The chemical problem at this site is how to grip a surface where a few aromatic and aliphatic side chains lie among acids, lysines and exposed backbone. A binder has to cover the greasy parts without stripping water from polar groups it cannot partner. The target is an ASCH domain-containing protein from Bacillota, and the binder is an antibody Fv. Nothing here is measured: structures and outcomes alike are computed predictions.

Target sequence: MIIIKVNEVPNSKESLKARVRRAWRMNVDRLYNQEELAAVYRGEILEVYKIISYKKDEQRPDRVAFELEEISSQLKGKKIIYKTANPATILDVTDLVFV

Starting Fv: VH: EVQLVQSGAEVKKPGESLKISCKGSGYTFSQYYVGWVRQMPGKGLEWMGMIHAEFDITRYSPSFQGQVTISADKSITTAYLQWSSLKASDTAMYYCARSIQKIRDGDVVPWGQGTLVTVSS VL: DIVMTQTPLSSPVTLGQPASISCRSSQSLANSKGNNYLSWLQQRPGQPPRLLIYKASNRASGVPDRFSGSGAGTDFTLKISRVEAEDVGVYYCMQDLNGQYTFGGGTKVEIK

A model of the two together, with the target as the first chain:
């Protein structure tokens, strides 16, 4: 699962998706078979997306952009302990520590 | 229509070079891996490797690492499989296929029609 | 490498009767969410392979419901509930857990 931290809560689902889908510095080799992306604010999971595809970001070609689709998830609304300062990371769902 | 169309059959001699092609259409070619699969006469399928044309990231099966070169030209939505020096043991059918990663419900995962390569002295 | 072992090598079957094909992997194909990265391919005589089943049990687009996949971890099964003449061919299991694909040796289904 890809975890994306946001600094503020966007006004809409559309704005949240637009914020989290692009311009992330990531090791592309680690994206193979990553199926889901969670948007997180201060430890709270705001939304979970299915990753449809990924490409170079149009404005920042050294970064990654995703094509995302909202999905139902039991993780939405839960709080997690996030130990890294990196705003974009890859975690195993079983390694998530819930509060 | 989502499809992969391969270059035509090849008859070669040992030691010759060869580059075969796989052209994608009907989908965003550069956003998916394209893989190559060998099938020797009367044998099963062998994964050779794959390429992501957007990032130019190539993965090889250990059995094929250093034996072939996989490349792509995203401007013409085409992947390539290349030998610098063919051997008689390279005689096989070669398929390209879009990888099954990130498959959505109802997606078609295309395979090419195959390219027969015959290498004989 | 993850080794894929298929049984049987050949499955002669009477038209309209069921067929069952087994695939075993040398290590679990499940990720931490329980998704199994196991697929089944069909190759009819003289044709390229086509995807039948992905993630162990999901039928690909246009695949008849007489094809079903089951299993988890290291043990997987493809079933054809009623074999038809068009089902003649070779069936392969395939894994892609870590972005390195491996195939089973294939199972030939033929009408006896």
């Amino acid at each position: 699962m890809i975890i994306i931290k946001v600094n503020e809560v966007p006004n809409s689902k559309e704005s949240l998706k637009a914020r989290v889908r692009r311009a992330w510095r990531m090791n592309v080799d680690r994206l193979y078979n990553q199926e889901e992306l969670a948007a997180v604010y201060r430890g709270e999971i705001l939304e979970v997306y299915k990753i449809i595809s990924y490409k170079k970001d149009e404005q920042r070609p050294d970064r990654v952009a995703f094509e995302l689709e909202e999905i139902s998830s039991q993780l939405k609304g839960k709080k997690i302990i996030y130990k890294t300062a990196n705003p974009a990371t890859i975690l195993d769902v079983t390694d998530l520590v819930f509060v | 229509e989502v499809q992969l169309v391969q270059s035509g059959a090849e008859v070669k001699k040992p030691g010759e070079s060869l580059k075969i092609s796989c052209k994608g259409s009907g989908y965003t070619f550069s956003q998916y891996y394209v893989g190559w699969v060998r099938q020797m006469p009367g044998k099963g399928l062998e994964w050779m490797g794959m390429i992501h044309a957007e990032f130019d990231i190539t993965r090889y099966s250990p059995s094929f690492q250093g034996q072939v070169t996989i490349s792509a030209d995203k401007s013409i939505t085409t992947a390539y499989l290349q030998w610098s020096s063919l051997k008689a043991s390279d005689t096989a059918m070669y398929y390209c296929a879009r990888s099954i990663q990130k498959i959505r419900d109802g997606d078609v995962v295309p395979w090419g029609q195959g390219t027969l390569v015959t290498v004989s002295s | 490498d993850i080794v894929m072992t298929q049984t049987p090598l050949s499955s002669p079957v009477t038209l309209g009767q069921p067929a069952s094909i087994s695939c075993r992997s040398s290590q679990s194909l499940a990720n931490s969410k329980g998704n199994n990265y196991l697929s089944w391919l069909q190759q009819r005589p003289g044709q390229p392979p086509r995807l039948l089943i992905y993630k162990a049990s999901n039928r690909a687009s246009g695949v008849p419901d007489r094809f079903s996949g089951s299993g988890a971890g290291t043990d997987f099964t493809l079933k054809i509930s009623r074999v038809e003449a068009e089902d003649v061919g070779v069936y392969y299991c395939m894994q892609d857990l870590n972005g390195q694909y491996t195939f089973g040796g294939g199972t030939k289904v033929e009408i006896k």

H: and L: mark the antibody's heavy and light chains, and residues without a prefix are the target's. Numbering is sequential along each chain. Each mutant is built on the running best and compared with it, beginning with the starting Fv.

The first mutant is H:R59Y, in CDR-H2, where the arginine hydrogen-bonds to the backbone of D29 and lies against Y32. The sequence containing it is predicted to bind more loosely, so the arginine stays. The mutant has no reliable modelled pose to explain why, though a rigid ring may fit poorly here.

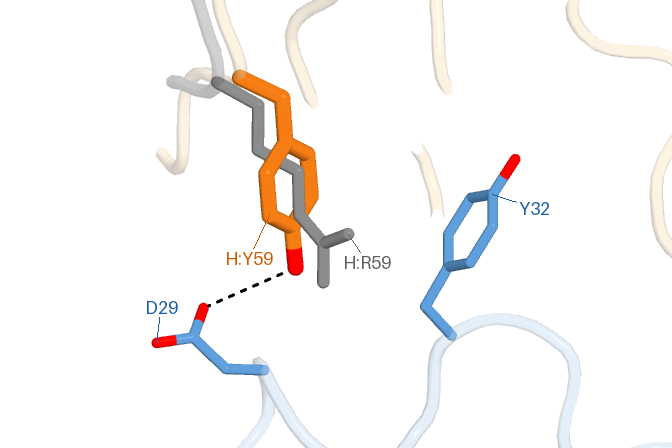
H:R59Y near D29 and Y32, with the old side chain gray, the new one orange and target residues blue. These views use one predicted model apiece and draw its polar contacts as dashes; the discussion ignores those that don't recur across predictions.

H:R59S replaces the same arginine, with its D29 and Y32 contacts, by something small. The model suggests that affinity stays about where it was, and the change is not kept. Serine makes no lasting contact, and hydrogen bonds from H:Q31 to S53 and H:K102 to the Q34 backbone also go. The arginine seems dispensable, which points to tyrosine's own bulk or shape as the earlier problem.

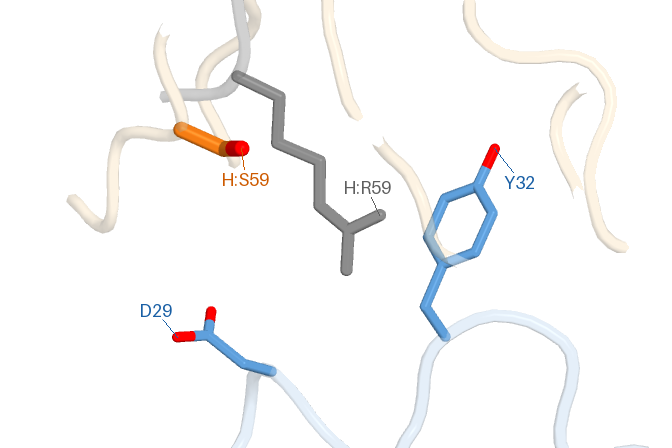
H:R59S, shown with D29 and Y32.

In CDR-L1, L:Y37R changes a tyrosine that rests against N33 and E35 and hydrogen-bonds to the latter. Predicted affinity comes out about level, and the tyrosine stays. The arginine forms a salt bridge with E35, and H:Q101 and L:N31 gain hydrogen bonds, but some packing and the bond from L:S32 to D92 disappear. It looks like an even trade.

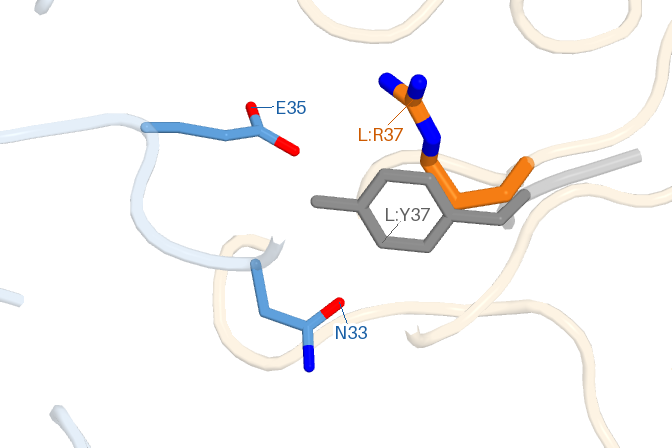
L:Y37R beside N33 and E35.

L:K33N, in the same loop, replaces a lysine that forms a salt bridge with E36 and leans on V93. Its predicted binding is stronger than that of the running best, so it is carried forward. The asparagine only grazes the target's N33 and E35, and the contacts don't explain the gain. Possibly an exposed salt bridge fails to repay the cost of ordering and partly desolvating a long lysine.

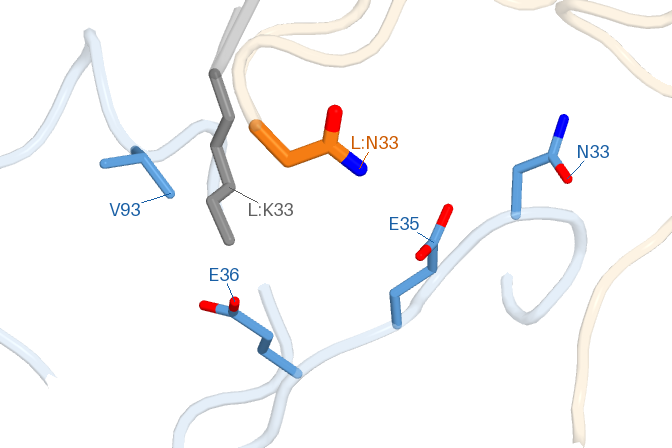
L:K33N with the target's N33, E35, E36 and V93.

Next is H:Y33L+H:R59K+H:I103V, with a change in each heavy-chain CDR. The tyrosine and arginine both touch Y32, the arginine also holds D29 by a backbone hydrogen bond and now a salt bridge, and the isoleucine brushes K50. Predicted binding moves in neither direction, and nothing is kept. Leucine still meets Y32, lysine preserves the salt bridge, and valine has no stable contact. The replacements probably retain enough of the original chemistry.

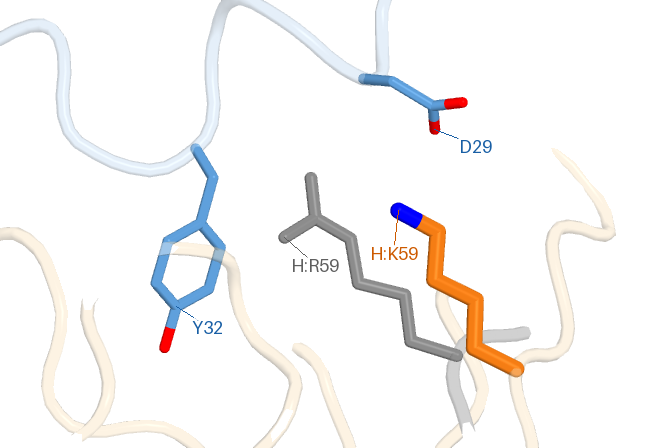
H:R59K, shown with D29 and Y32.

L:S32F puts a ring where a CDR-L1 serine sits against D92 and hydrogen-bonds to it. This sequence is predicted to bind more loosely and is dropped. Phenylalanine still touches D92 but cannot donate a hydrogen bond. Covering a carboxylate with a nonpolar group while removing its partner is the likely cost.

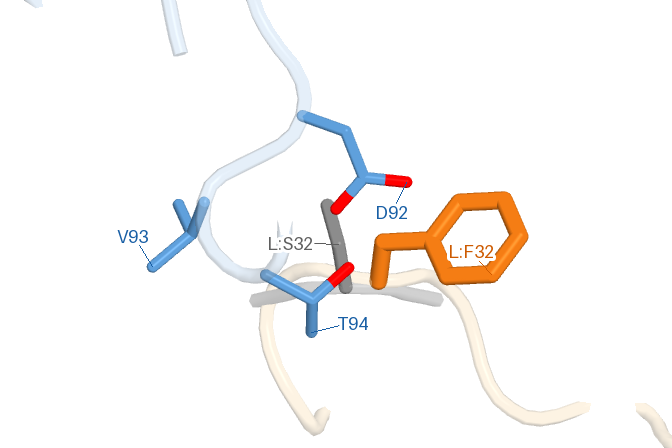
L:S32F near D92, V93 and T94.

H:Q31Y+L:S32T+L:Y37R alters residues that hydrogen-bond to S53, D92 and E35, respectively. The model leaves affinity roughly unchanged, so the running best stands. H:Y31 lies against K55, and L:R37 again pairs with E35. L:T32 stays against D92, hydrogen-bonds to Q34 and makes a backbone-to-backbone bond with V93. Meanwhile the backbones of L:D96 and L:L97 let go of N33, which may cancel the gains.

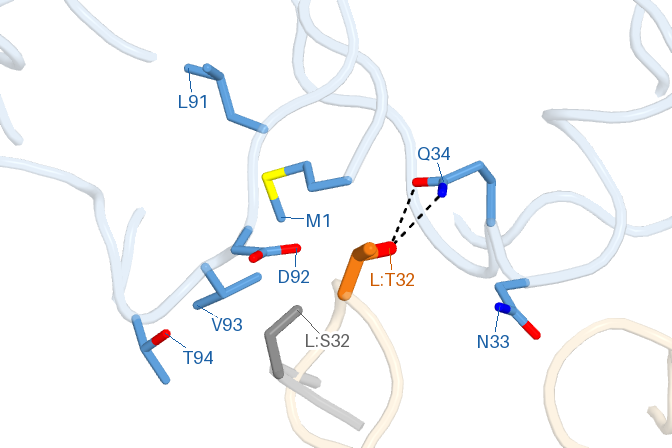
L:S32T among nearby target residues, including Q34, D92 and V93.

In H:F55N+L:Y37H+L:Y101R, the outgoing CDR-H2 phenylalanine nestles among V28, Y54, K55, K56 and V64. L:Y37 touches N33 and bonds to E35, while L:Y101 in CDR-L3 only skims Y32. Computed binding is far weaker than that of the running best, and the mutant is discarded. There is no trustworthy pose to inspect. Losing the phenylalanine's hydrophobic packing is a natural suspect, but the changes can't be separated.

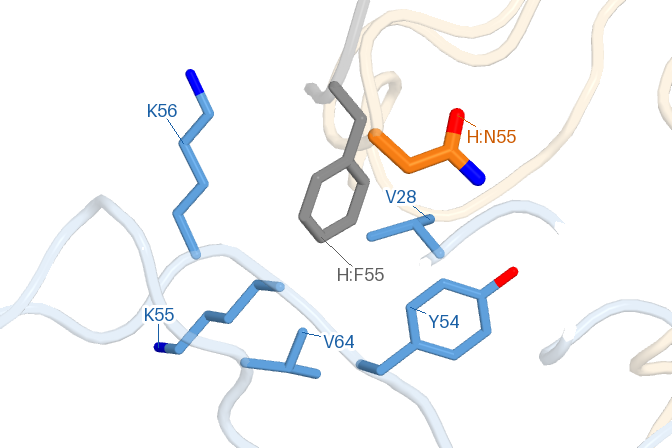
H:F55N laid onto the earlier design's pose, with V28, Y54, K55, K56 and V64.

H:D105Y changes a CDR-H3 aspartate that has no consistent contact with the target. The predicted effect on binding is essentially none, and the aspartate stays. Tyrosine finds no partner either, so presumably neither the lost charge nor the added ring is close enough to matter.

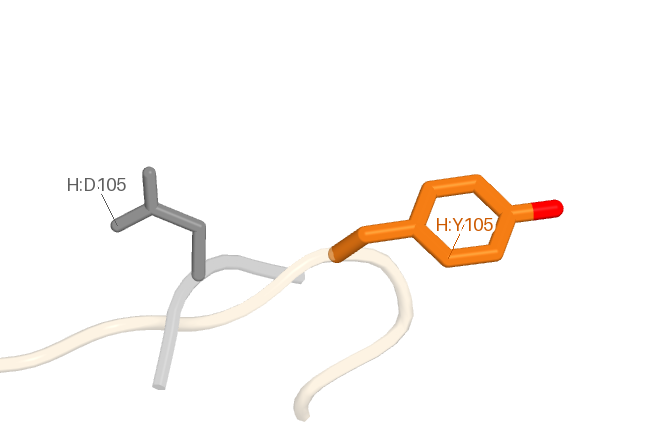
H:D105Y, with the old binder laid onto the new pose and no target residue close enough to draw.

H:F55Y adds just a hydroxyl to the ring lying among V28, Y54, K55, K56 and V64. The sequence containing it is expected to bind less tightly, so phenylalanine stays. Tyrosine gains hydrogen bonds to the backbone of K55 and K56 but loses touch with V64. Accommodating the hydroxyl probably compromises the nonpolar fit, and the new bonds may merely replace ones made with water.

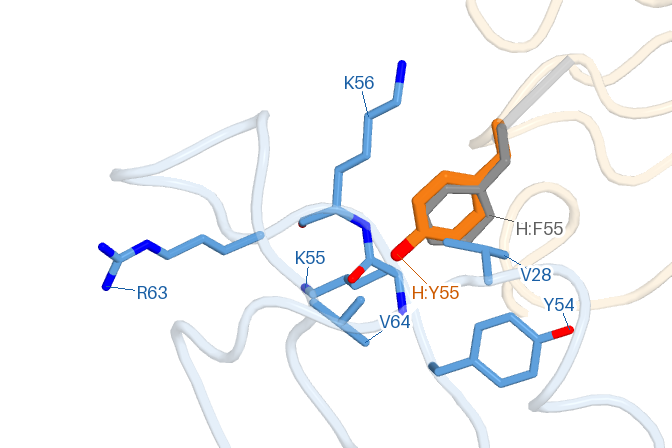
H:F55Y with V28, Y54, K55, K56, R63 and V64.

Next door, H:E54D shortens an acid that lies along K55 and K56 and hydrogen-bonds to the K56 backbone. The model puts affinity about where it was, and the change is not adopted. Aspartate keeps those contacts, so either length seems to serve. Elsewhere, gains such as H:H52 bonding to the Y54 backbone come with losses such as the salt bridge from H:R59 to D29.

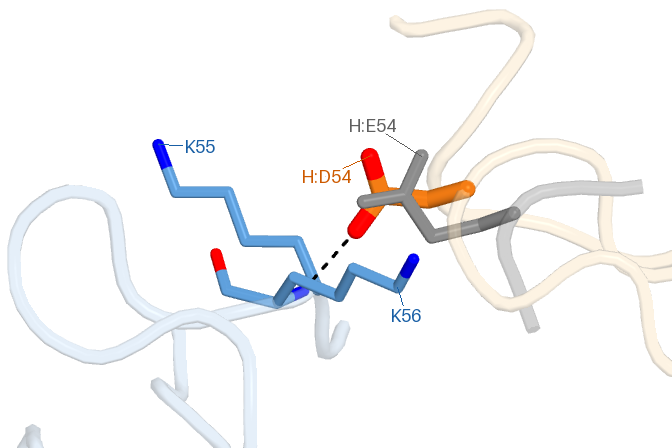
H:E54D alongside K55 and K56.

H:K102G removes a CDR-H3 side chain that, in the running best, only just reaches E35. The result is a gain in predicted affinity, and this becomes the running best. Glycine sits lightly against K50, I51 and I52, while H:Q31 gains contact with Y54 and K55, and H:Y32 with S53. Removing a bulky, underused charge may let the heavy-chain loops settle against this strand.

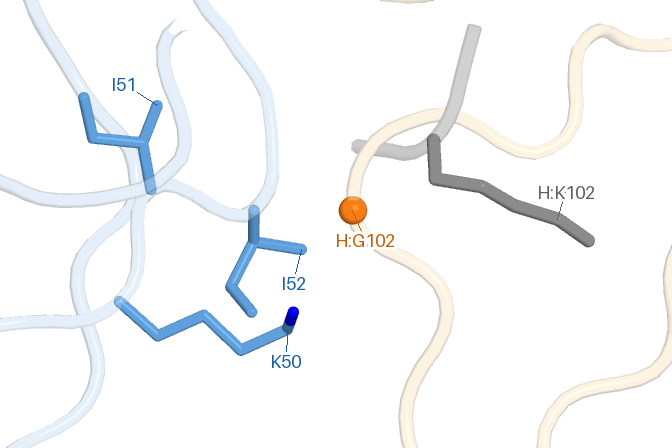
H:K102G next to K50, I51 and I52.

H:Y32W+H:R104K+L:N35Y spans CDR-H1, CDR-H3 and CDR-L1. The old tyrosine touches S53, the arginine lies across K50 and I52 while pairing with E69, and the asparagine hydrogen-bonds to E35. Modelled binding is weaker than that of the running best, and the set is dropped. Tryptophan adds contact with I52, including a bond to its backbone. Lysine keeps the salt bridge without the packing, and L:Y35 touches E35 without a hydrogen bond. Those losses may outweigh the additions, though no single change can be blamed.

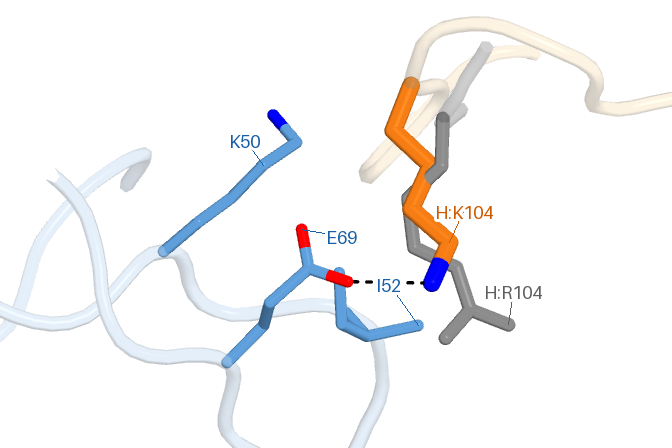
H:R104K with K50, I52 and E69.

H:Y32H+H:E54D+H:S99P revisits the tyrosine on S53 and the acid on K55 and K56, and replaces a CDR-H3 serine with no regular target contact. Predicted binding moves upward, and all three changes are carried forward. Histidine and aspartate keep their predecessors' contacts, and proline just brushes the target's Y32. H:Q101 now hydrogen-bonds to Y32 and N33, and L:D96 closes against Y32. Proline might steady the loop, but it isn't tested alone, and H:E54D by itself makes little difference in the earlier background.

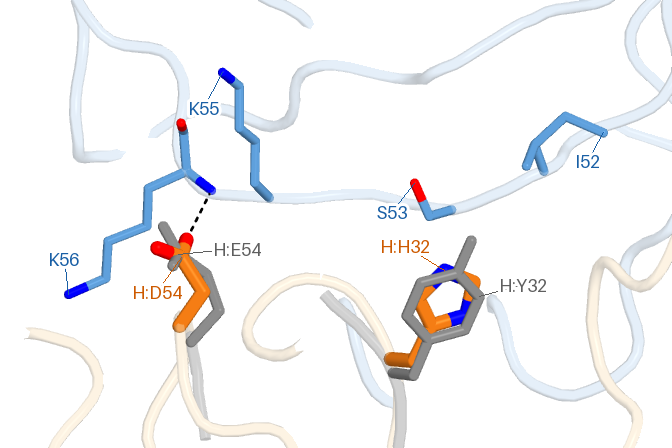
H:E54D and H:Y32H with I52, S53, K55 and K56.

H:Y33E+L:Y37L+L:N98Q replaces the tyrosine resting on the target's Y32, the tyrosine that touches N33 and bonds to E35, and a CDR-L3 asparagine that skims Y32 and N33. This sequence is predicted to bind far more loosely and is not kept. H:E33 still meets Y32 and bonds to Y54, L:L37 retains only N33, and L:Q98 remains marginal. H:Q101 loses its bonds to Y32 and N33. Burying an acid by an aromatic ring and disturbing the hydrogen bonds could both contribute.

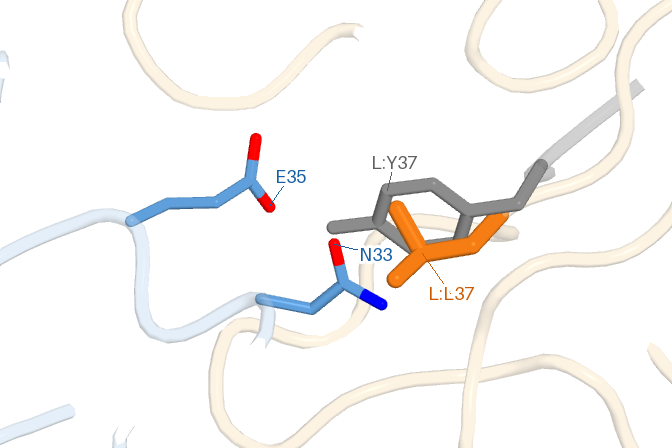
L:Y37L beside N33 and E35.

The best design overall carries L:K33N+H:K102G+H:Y32H+H:E54D+H:S99P. Its predicted binding is far stronger than that of the starting Fv, and its interface is modelled with confidence.

Final Fv: VH: EVQLVQSGAEVKKPGESLKISCKGSGYTFSQHYVGWVRQMPGKGLEWMGMIHADFDITRYSPSFQGQVTISADKSITTAYLQWSSLKASDTAMYYCARPIQGIRDGDVVPWGQGTLVTVSS VL: DIVMTQTPLSSPVTLGQPASISCRSSQSLANSNGNNYLSWLQQRPGQPPRLLIYKASNRASGVPDRFSGSGAGTDFTLKISRVEAEDVGVYYCMQDLNGQYTFGGGTKVEIK

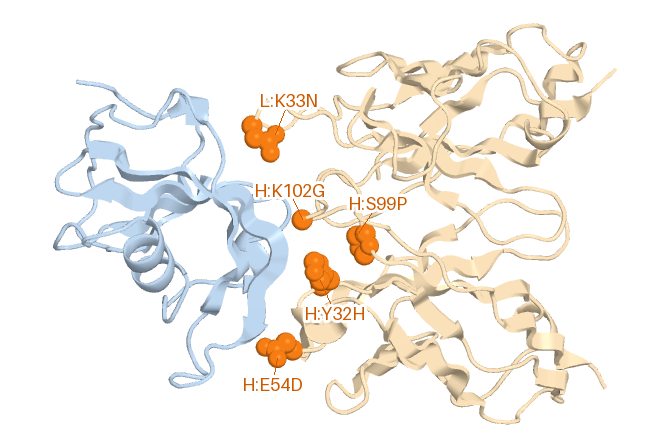
The whole final complex, with the target pale blue, the binder pale orange and side chains that differ from the start as orange spheres.

For this target, the predictions favor a nonpolar ring at H:55, against V28, Y54 and V64, with a short or long acid at H:54 beside the lysines. They favor keeping the target's Y32 and N33 surrounded: an aromatic or aliphatic side chain at H:33, with hydrogen bonds from H:Q101, L:D96 and the L:L97 backbone. The acids suit polar partners, namely a small hydroxyl at L:32 by D92, tyrosine or arginine at L:37 for E35 and, on less direct evidence, arginine at H:104 for E69. Asparagine at L:33 and glycine at H:102 do better than lysine, while H:H32 and H:P99 are supported only as part of a set.

What the predictions disfavor is an aromatic ring at H:59 or L:32, added polarity at H:55, and combinations that trade away packing and hydrogen bonds around Y32, N33 and E35.